Q: The site on this target, an acyl dehydratase from Actinomycetes, mixes greasy side chains from a helix and nearby strands with acidic groups and exposed backbone. How does a binder cover the oily parts without stranding the polar ones?

Here is the target: MTTTSAAGYDLSQLCLAAGTRLGVSDWLSVEQARIDCFADATGDHQWIHVDAEQAASGPFGTTIAHGYLTLSLVPALVWQVYRTEGLSMEINYGLDRVRFPAPVGVGSRIRAVVDLLSVDPSGEGFQVRTRITVEIEGGDKPACVAETLAYVVPSTVPTTESRDS

And the starting minibinder, 69 residues long: MRIEDLVKDPRLRERAEELARRQPEAFRQIMSGRYKGEPINPSAIRYFKYLVRRGDIDEAARFLDLLMQ

Backbone model:
Amino acid sequence: MTTTSAAGYDLSQLCLAAGTRLGVSDWLSVEQARIDCFADATGDHQWIHVDAEQAASGPFGTTIAHGYLTLSLVPALVWQVYRTEGLSMEINYGLDRVRFPAPVGVGSRIRAVVDLLSVDPSGEGFQVRTRITVEIEGGDKPACVAETLAYVVPSTVPTTESRDS
Amino acid sequence: MRIEDLVKDPRLRERAEELARRQPEAFRQIMSGRYKGEPINPSAIRYFKYLVRRGDIDEAARFLDLLMQ
């Protein structure tokens, strides 16, 4: 059992932690019901994801999660690891690089390893760059490696963050 | 802005001198760009400069305390 408690960082603490590992999420089971729900939400009903009979004879031996489902789970997993406190705004600004080295077979457990790469001033706020490695329980290769970008704006109240004038 | 620019601007220099009095060892290390001989991570240096430029001297001093932990 890995830790499930999110660590709170004010912006000072986050800046000091740049270049370090912030933590690891708990395991999450990826079951067929979730895969089917994602297929319905996105319209991606390719047989490798949703047809257990055909997938059993396919290249993976079982249905697999969409790569984008794995990526889409990253925010929820990262939320278990850390939060930045004292913000008036936090926006998912984007991604630089995303790769999916290994498939996630149905019933697999995944977790996120969160590495804080940098925190840099940008306009009225800061860009927070992380590398998220989504591990598969018992696997040698990650399900996903993603470099994420958040844009954060500190609150104007000086008791938690630097004032922005 | 580079860390050494703090001592060239008269307004920023006054703030830097206050920090040097309050936190002499931590201030010396961040101004050198090194902590115990190793480069301080760039995000920490940029945030310190941000705090001094804003005039948030109490928070800058707290940040220097955190650096020494």
């Amino acid at each position: 059992m890995t830790t499930t408690s999110a660590a709170g960082y004010d912006l000072s603490q986050l800046c000091l932690a740049a270049g370090t590992r912030l933590g690891v999420s708990d395991w999450l089971s990826v079951e067929q019901a979730r895969i089917d729900c994602f297929a319905d939400a996105t319209g991606d009903h390719q047989w490798i994801h949703v047809d257990a009979e055909q997938a059993a004879s396919g290249p993976f031996g079982t249905t697999i999660a969409h790569g984008y489902l794995t990526l889409s789970l990253v925010p929820a997993l990262v939320w278990q690891v850390y939060r930045t406190e004292g913000l008036s705004m936090e926006i998912n600004y984007g991604l630089d690089r995303v790769r999916f080295p290994a498939p996630v077979g149905v019933g697999s457990r995944i977790r996120a390893v969160v590495d804080l790469l940098s925190v840099d001033p940008s306009g009225e706020g800061f860009q927070v760059r992380t590398r998220i490695t989504v591990e598969i329980e018992g696997g040698d290769k990650p399900a996903c490696v993603a470099e994420t970008l958040a844009y954060v704006v500190p609150s104007t109240v000086p008791t938690t963050e630097s004032r922005d004038s | 802005m580079r860390i050494e620019d703090l001592v060239k601007d008269p307004r920023l220099r006054e703030r830097a001198e206050e920090l040097a009095r309050r936190q002499p060892e931590a201030f010396r290390q961040i101004m050198s760009g090194r902590y115990k001989g190793e480069p301080i991570n760039p995000s920490a240096i940029r945030y310190f400069k941000y705090l001094v430029r804003r005039g948030d001297i109490d928070e800058a001093a707290r940040f220097l305390d955190l650096l020494m932990q």

A: Every complex here is modeled, and every binding outcome is a prediction from those models, not a measurement. At the start, the binder meets the site through Asn41 in a loop and through its third and fourth helices. Each trial mutates the best design so far, the working design, and is compared with it.

Q: Is N41D+S43R predicted to bind more strongly or more weakly than the start?

A: Far more weakly. Binder Asn41 hydrogen-bonds to the backbone of target Cys15 and Leu16, and binder Ser43, in helix 3, to that of target Val119. The variant has no reliable placement. Aspartate lacks asparagine's donor group and arginine is much bulkier than serine, so either could spoil this close approach.

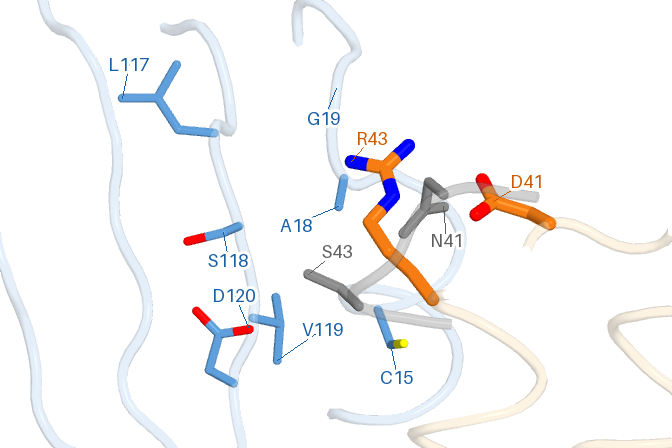
N41D+S43R near target Cys15, Ala18 and Val119, with old side chains gray, new ones orange and target residues blue. Dashes in these pictures mark polar contacts in a single prediction; the discussion ignores those that don't recur across predictions.

Q: Does R46N+R62F compromise predicted recognition of the target?

A: No, it is about unchanged, and the start remains the working design. Binder Arg46 and Arg62 lose their salt bridges to target Asp120 and Asp10. Asn46 still rests on target Pro121, while Phe62 only grazes the target's tail. The binder shifts and loses its hydrogen bonds to target Ser12, suggesting that these polar links are dispensable.

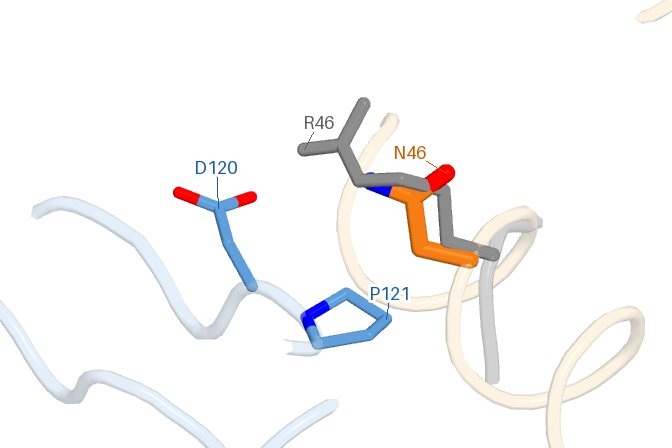
R46N beside target Asp120 and Pro121.

Q: With S43L+Y47D+R54D, would the modeled binder hold on more firmly?

A: No, far less firmly, and the model cannot settle on a complex. Binder Tyr47, in helix 3, normally lies against target Leu11, Ser12, Cys15 and Phe126, a largely nonpolar setting ill suited to aspartate. Leucine also removes binder Ser43's hydroxyl, while binder Arg54 has little contact to lose.

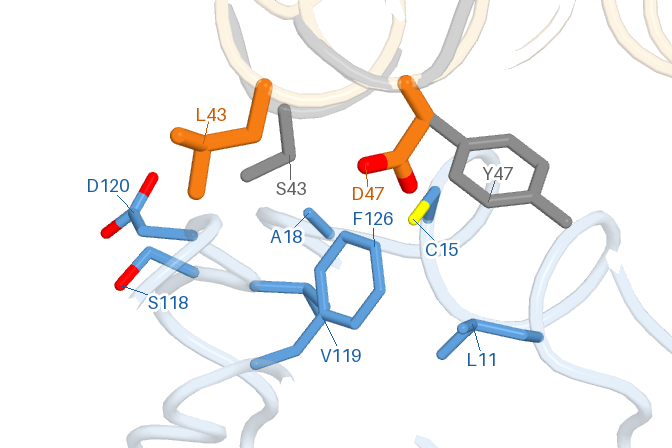
S43L+Y47D laid onto the earlier design's pose, near target Leu11, Cys15, Val119 and Phe126.

Q: Which describes Y50N+D56H, a stronger predicted binder or a weaker one?

A: A weaker one, with an uncertain position on the target. Binder Tyr50, in helix 3, leans on target Phe126, whereas the binder's loop residue Asp56 has no lasting contact. Lost aromatic packing is the likelier cause, though it is not isolated.

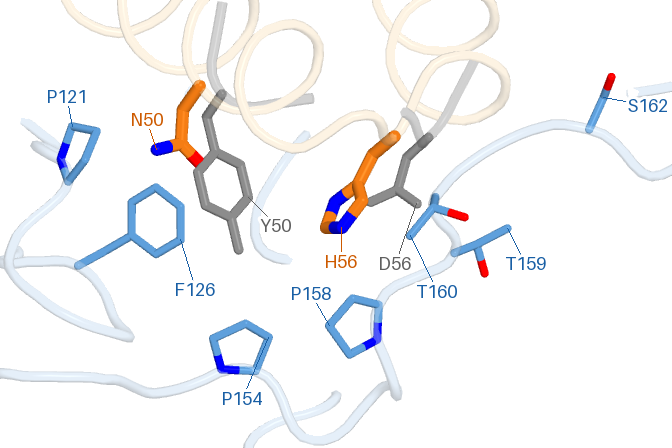
Y50N+D56H with target Pro121, Phe126 and Pro154.

Q: Does Y47V+L67M impair recognition in the model?

A: Yes, severely, and no convincing complex emerges. Valine probably cannot span the patch that binder Tyr47 covers. Binder Leu67, in helix 4, touches target Leu16, so its replacement may contribute.

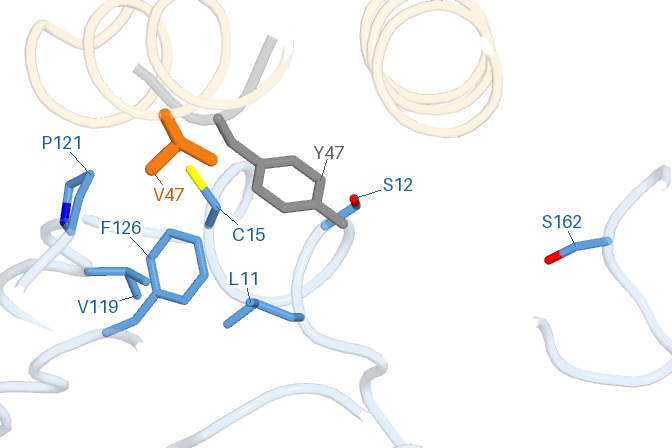
Y47V facing target Leu11, Ser12, Cys15 and Phe126.

Q: Would N41M+R46T give a firmer predicted grip?

A: No, a much looser one, without a dependable pose. Methionine cannot reproduce binder Asn41's hydrogen bonds to the target backbone. Threonine removes the charge at binder position 46, but an earlier trial tolerates that loss, so suspicion falls mainly on position 41.

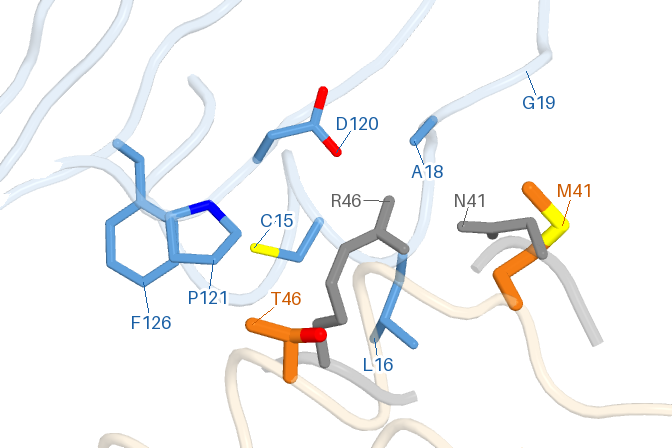
N41M+R46T near target Cys15, Leu16, Asp120 and Pro121.

Q: Is Y47L+F63Y expected to be stronger or weaker?

A: Far weaker, with its placement unresolved. Leucine keeps binder position 47 greasy but gives up the broad ring. Binder Phe63, in helix 4, sits against target Ser12 and Leu16, where an added hydroxyl may be hard to accommodate.

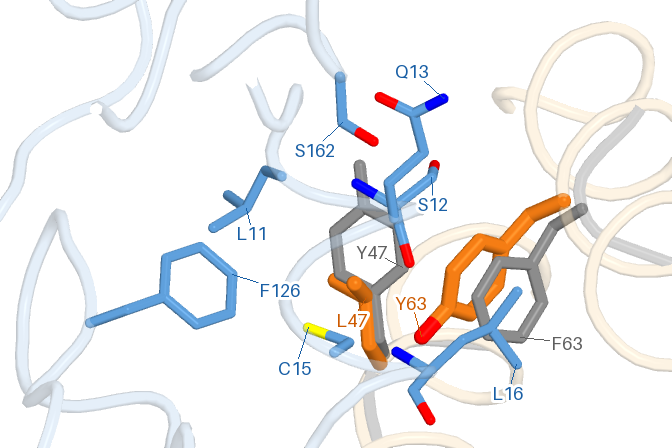
Y47L+F63Y superposed on the earlier design's pose, with target Ser12, Leu16 and Phe126.

Q: Does predicted recognition suffer with Y50D+F63K+L66F?

A: Yes, greatly, and the binder finds no clear seat. Charges replace the binder rings that cover target Phe126 and Leu16, and burying charge is generally costly. Phenylalanine may also crowd the spot where binder Leu66 meets target Leu16.

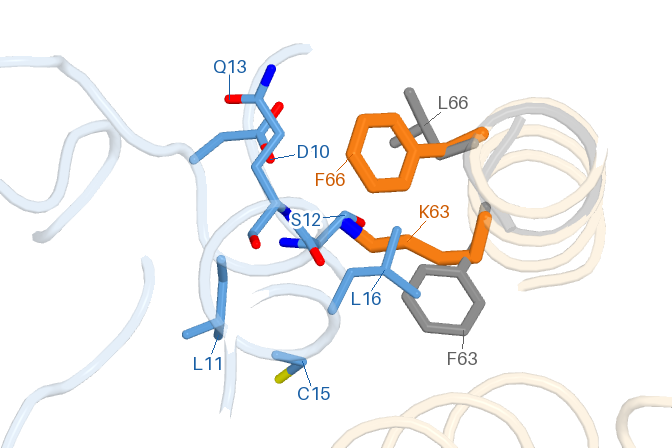
F63K+L66F placed on the earlier design's pose, near target Ser12, Gln13 and Leu16.

Q: With A60I+D65E, would the modeled hold be firmer?

A: Yes, much firmer, and this becomes the working design. Neither helix 4 position steadily touches the target before or after, and binder Tyr47 loses its hydrogen bond to target Ser12, so the contacts do not explain the gain. Glutamate favors helices more than aspartate does, and isoleucine might improve internal packing, but both ideas are conjecture.

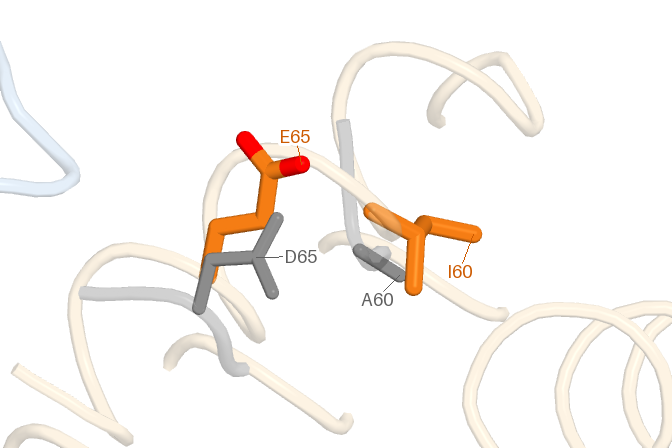
A60I+D65E, with no target residue near enough to draw.

Q: Against that design, is Y47M+F63M predicted to be stronger or weaker?

A: Far weaker, with no trustworthy pose. Binder Tyr47 and Phe63 present flat, rigid rings to the target helix. Methionine is nonpolar but flexible, which suggests that greasiness alone is insufficient at one or both positions.

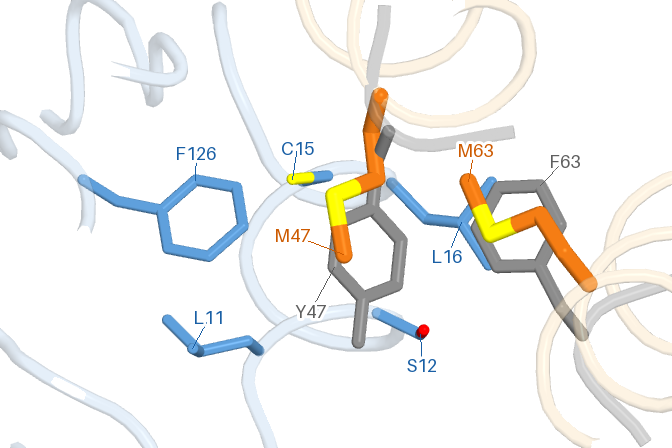
Y47M+F63M beside target Leu11, Cys15, Leu16 and Phe126.

Q: Does R34E+L67A compromise modeled recognition?

A: Yes, it does. Binder loop position 34 makes no steady contact either way. Binder Leu67 presses on target Leu16, which alanine only brushes, so reduced nonpolar coverage is a plausible cause.

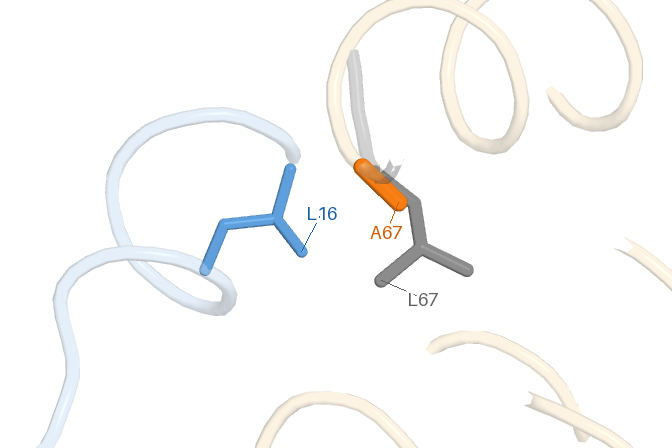
L67A opposite target Leu16.

Q: Would N41F+S43A+Y50H be expected to hold the target more tightly?

A: No, far less tightly, and its position is uncertain. Binder positions 41 and 43 lose the groups that hydrogen-bond to the target backbone, while histidine offers target Phe126 a smaller, more polar ring. Any of these could matter.

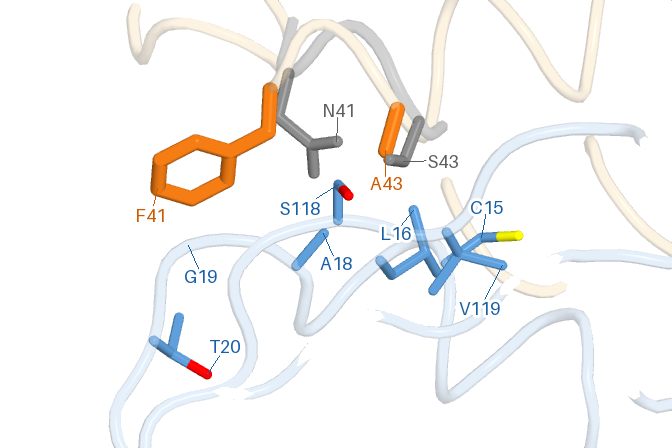
N41F+S43A near target Cys15, Leu16, Ala18 and Val119.

Q: Does R54E+L67W make a stronger or a weaker predicted binder?

A: A far weaker one. Binder Trp67 still contacts target Leu16, and binder position 54 has no steady partner before or after, so the contacts leave this unexplained. Tryptophan's bulk or the charge reversal near an acidic target might be responsible.

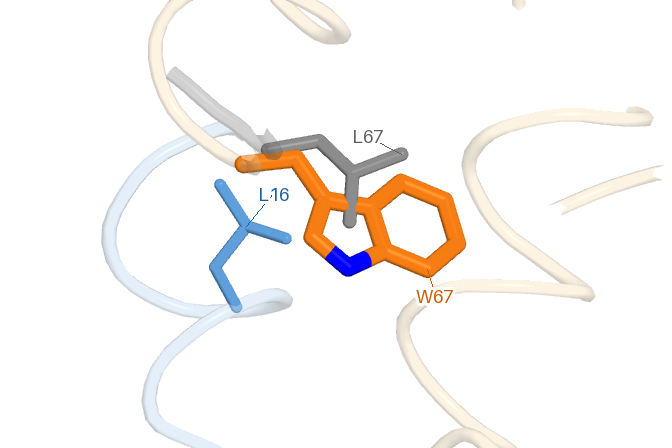
L67W next to target Leu16.

Q: Is computed recognition harmed by R46Y+Y50M?

A: Yes, badly. Binder Tyr46 keeps contact with target Pro121 but has no salt bridge to Asp120, and binder Met50 fails to keep tyrosine's contact with target Phe126. New packing between binder Leu66 and target Gln13 does not compensate. Since that bridge appears expendable earlier, the ring at position 50 may be the greater loss.

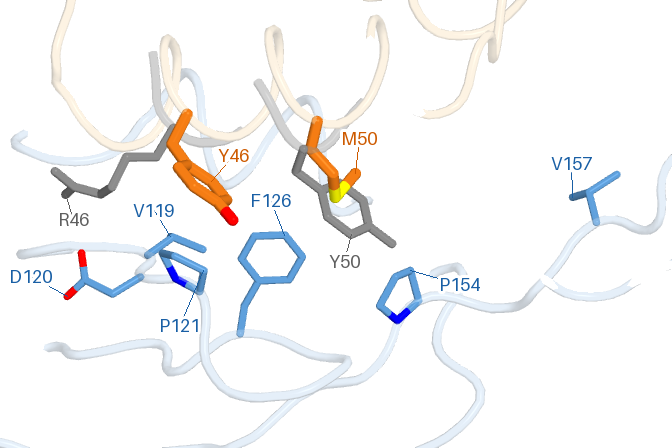
R46Y+Y50M with target Asp120, Pro121 and Phe126.

Q: Would Y47I+R54Y tighten the predicted hold?

A: No, it loosens greatly, leaving no well-defined complex. Binder Arg54 has no steady contact to lose, although tyrosine there could have effects of its own. Branched isoleucine probably cannot match binder Tyr47's reach from the target helix to Phe126.

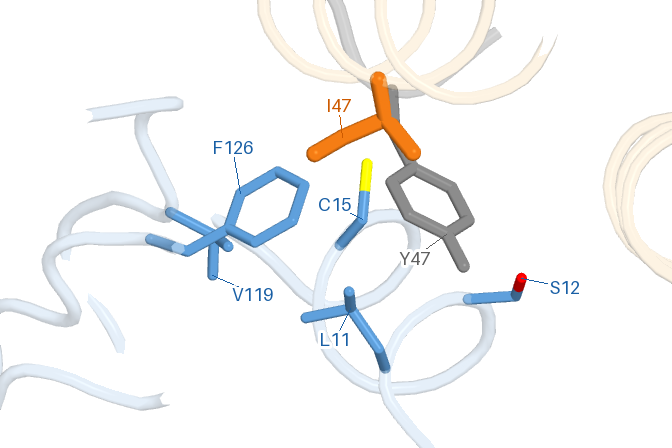
Y47I among target Leu11, Ser12, Cys15 and Phe126.

Q: Which fits A16L+R46K+I57P, stronger or weaker predicted binding?

A: Stronger, and all three mutations enter the working design. Binder Lys46, long and positive like arginine, keeps the salt bridge to target Asp120 and the packing on Pro121. Binder positions 16, in helix 1, and 57, in helix 4, make no steady target contact, and binder Glu59 loses its hydrogen bond to target Ser12. Nothing in these contacts accounts for the gain.

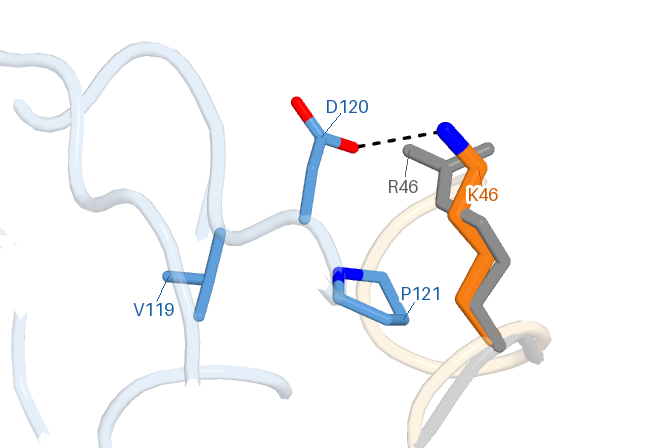
R46K beside target Val119, Asp120 and Pro121.

Q: Does Q29S+Y35A compromise predicted recognition?

A: No, recognition improves, and both mutations carry forward. Binder position 29, in helix 2, and loop position 35 have no lasting target contact with either the old or the smaller new side chains. Any benefit is presumably indirect.

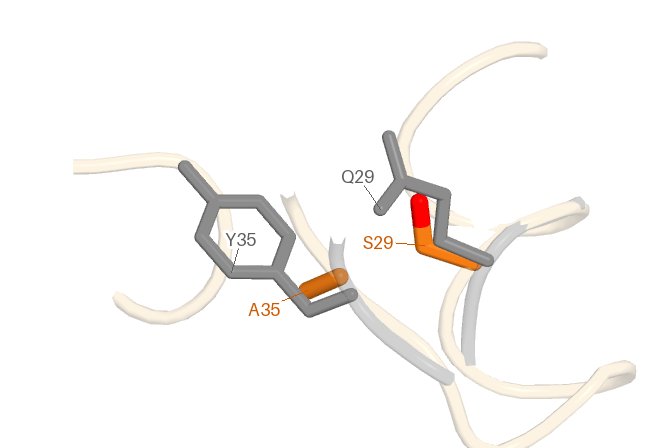
Q29S+Y35A, with no target residue within drawing range.

Q: With R15L+P42E+L67A, would the modeled binder hold more firmly?

A: No, less firmly. Binder Ala67 still reaches target Leu16 but offers less surface than leucine. Binder positions 15 and 42 have no steady target contact, though losing the rigid Pro42 could unsettle its neighbors Asn41 and Ser43.

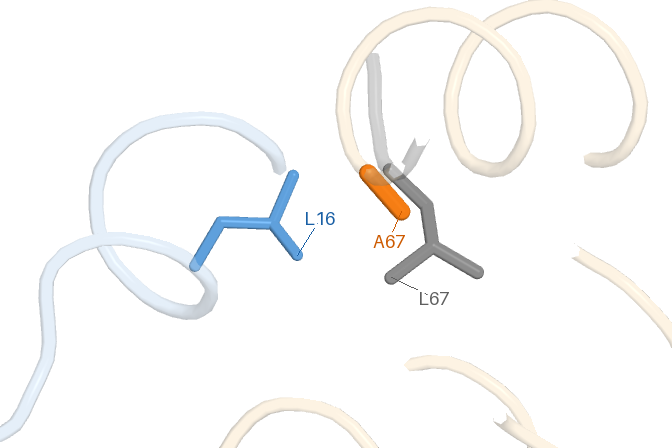
L67A with target Leu16 alongside.

Q: Is Q23M+L67A stronger or weaker in the prediction?

A: Weaker. Binder loop position 23 stays out of steady contact, and Ala67 still touches target Leu16, but binder Ala44 no longer does. Every trial containing L67A fares worse, which points to a need for leucine's size, although that mutation never appears alone.

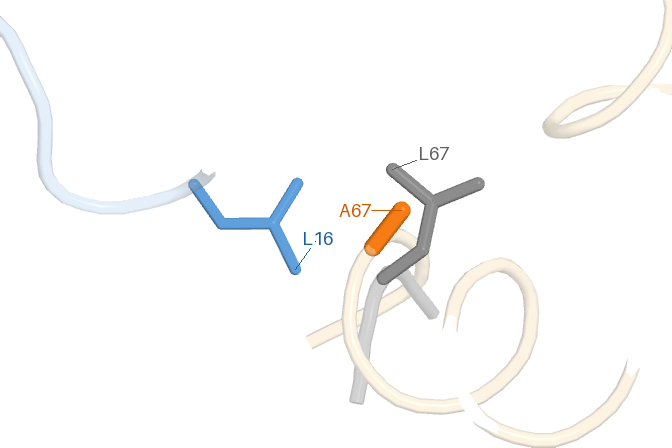
L67A and the neighboring target Leu16.

Q: Which design comes out best overall?

A: The one carrying A16L+Q29S+Y35A+R46K+I57P+A60I+D65E. It is predicted to bind far better than the start, with a confidently modeled interface. Of its mutations, only R46K steadily touches the target.

Its sequence is: MRIEDLVKDPRLRERLEELARRQPEAFRSIMSGRAKGEPINPSAIKYFKYLVRRGDPDEIARFLELLMQ

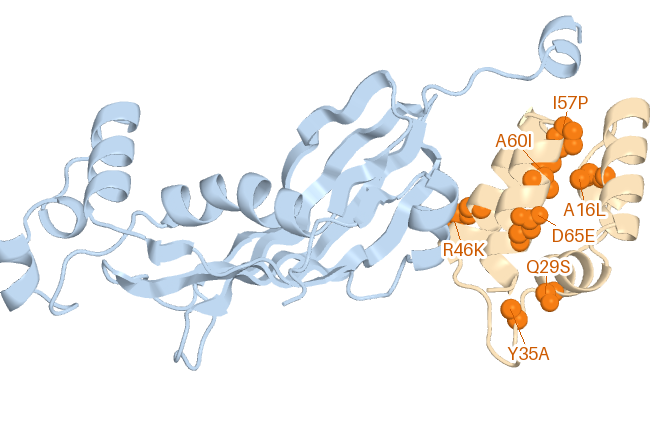
The final complex, with the target pale blue, the binder pale orange and side chains that differ from the start as orange spheres.

Q: So what does this target want from a binder?

A: The predictions favor compact hydrogen-bonding side chains against the target backbone: binder Asn41 at target Cys15 and Leu16, and binder Ser43 at target Val119. They favor aromatic rings over the nonpolar patch, with binder Tyr47 spanning the target helix and Phe126, and binder Tyr50 joining it on Phe126. Binder Ala44, Phe63, Leu66 and Leu67 give target Leu16 a hydrophobic surround. Binder Lys46 and Arg62 pair with target Asp120 and Asp10, though these bridges, like the hydrogen bonds to target Ser12, appear negotiable.

Because the mutations come in groups, individual roles remain inferences. The predictions disfavor replacing the backbone-binding residues, trading the rings for charged or aliphatic side chains, and making position 67 much smaller or larger. They favor keeping that interface chemistry intact while varying the scaffold around it.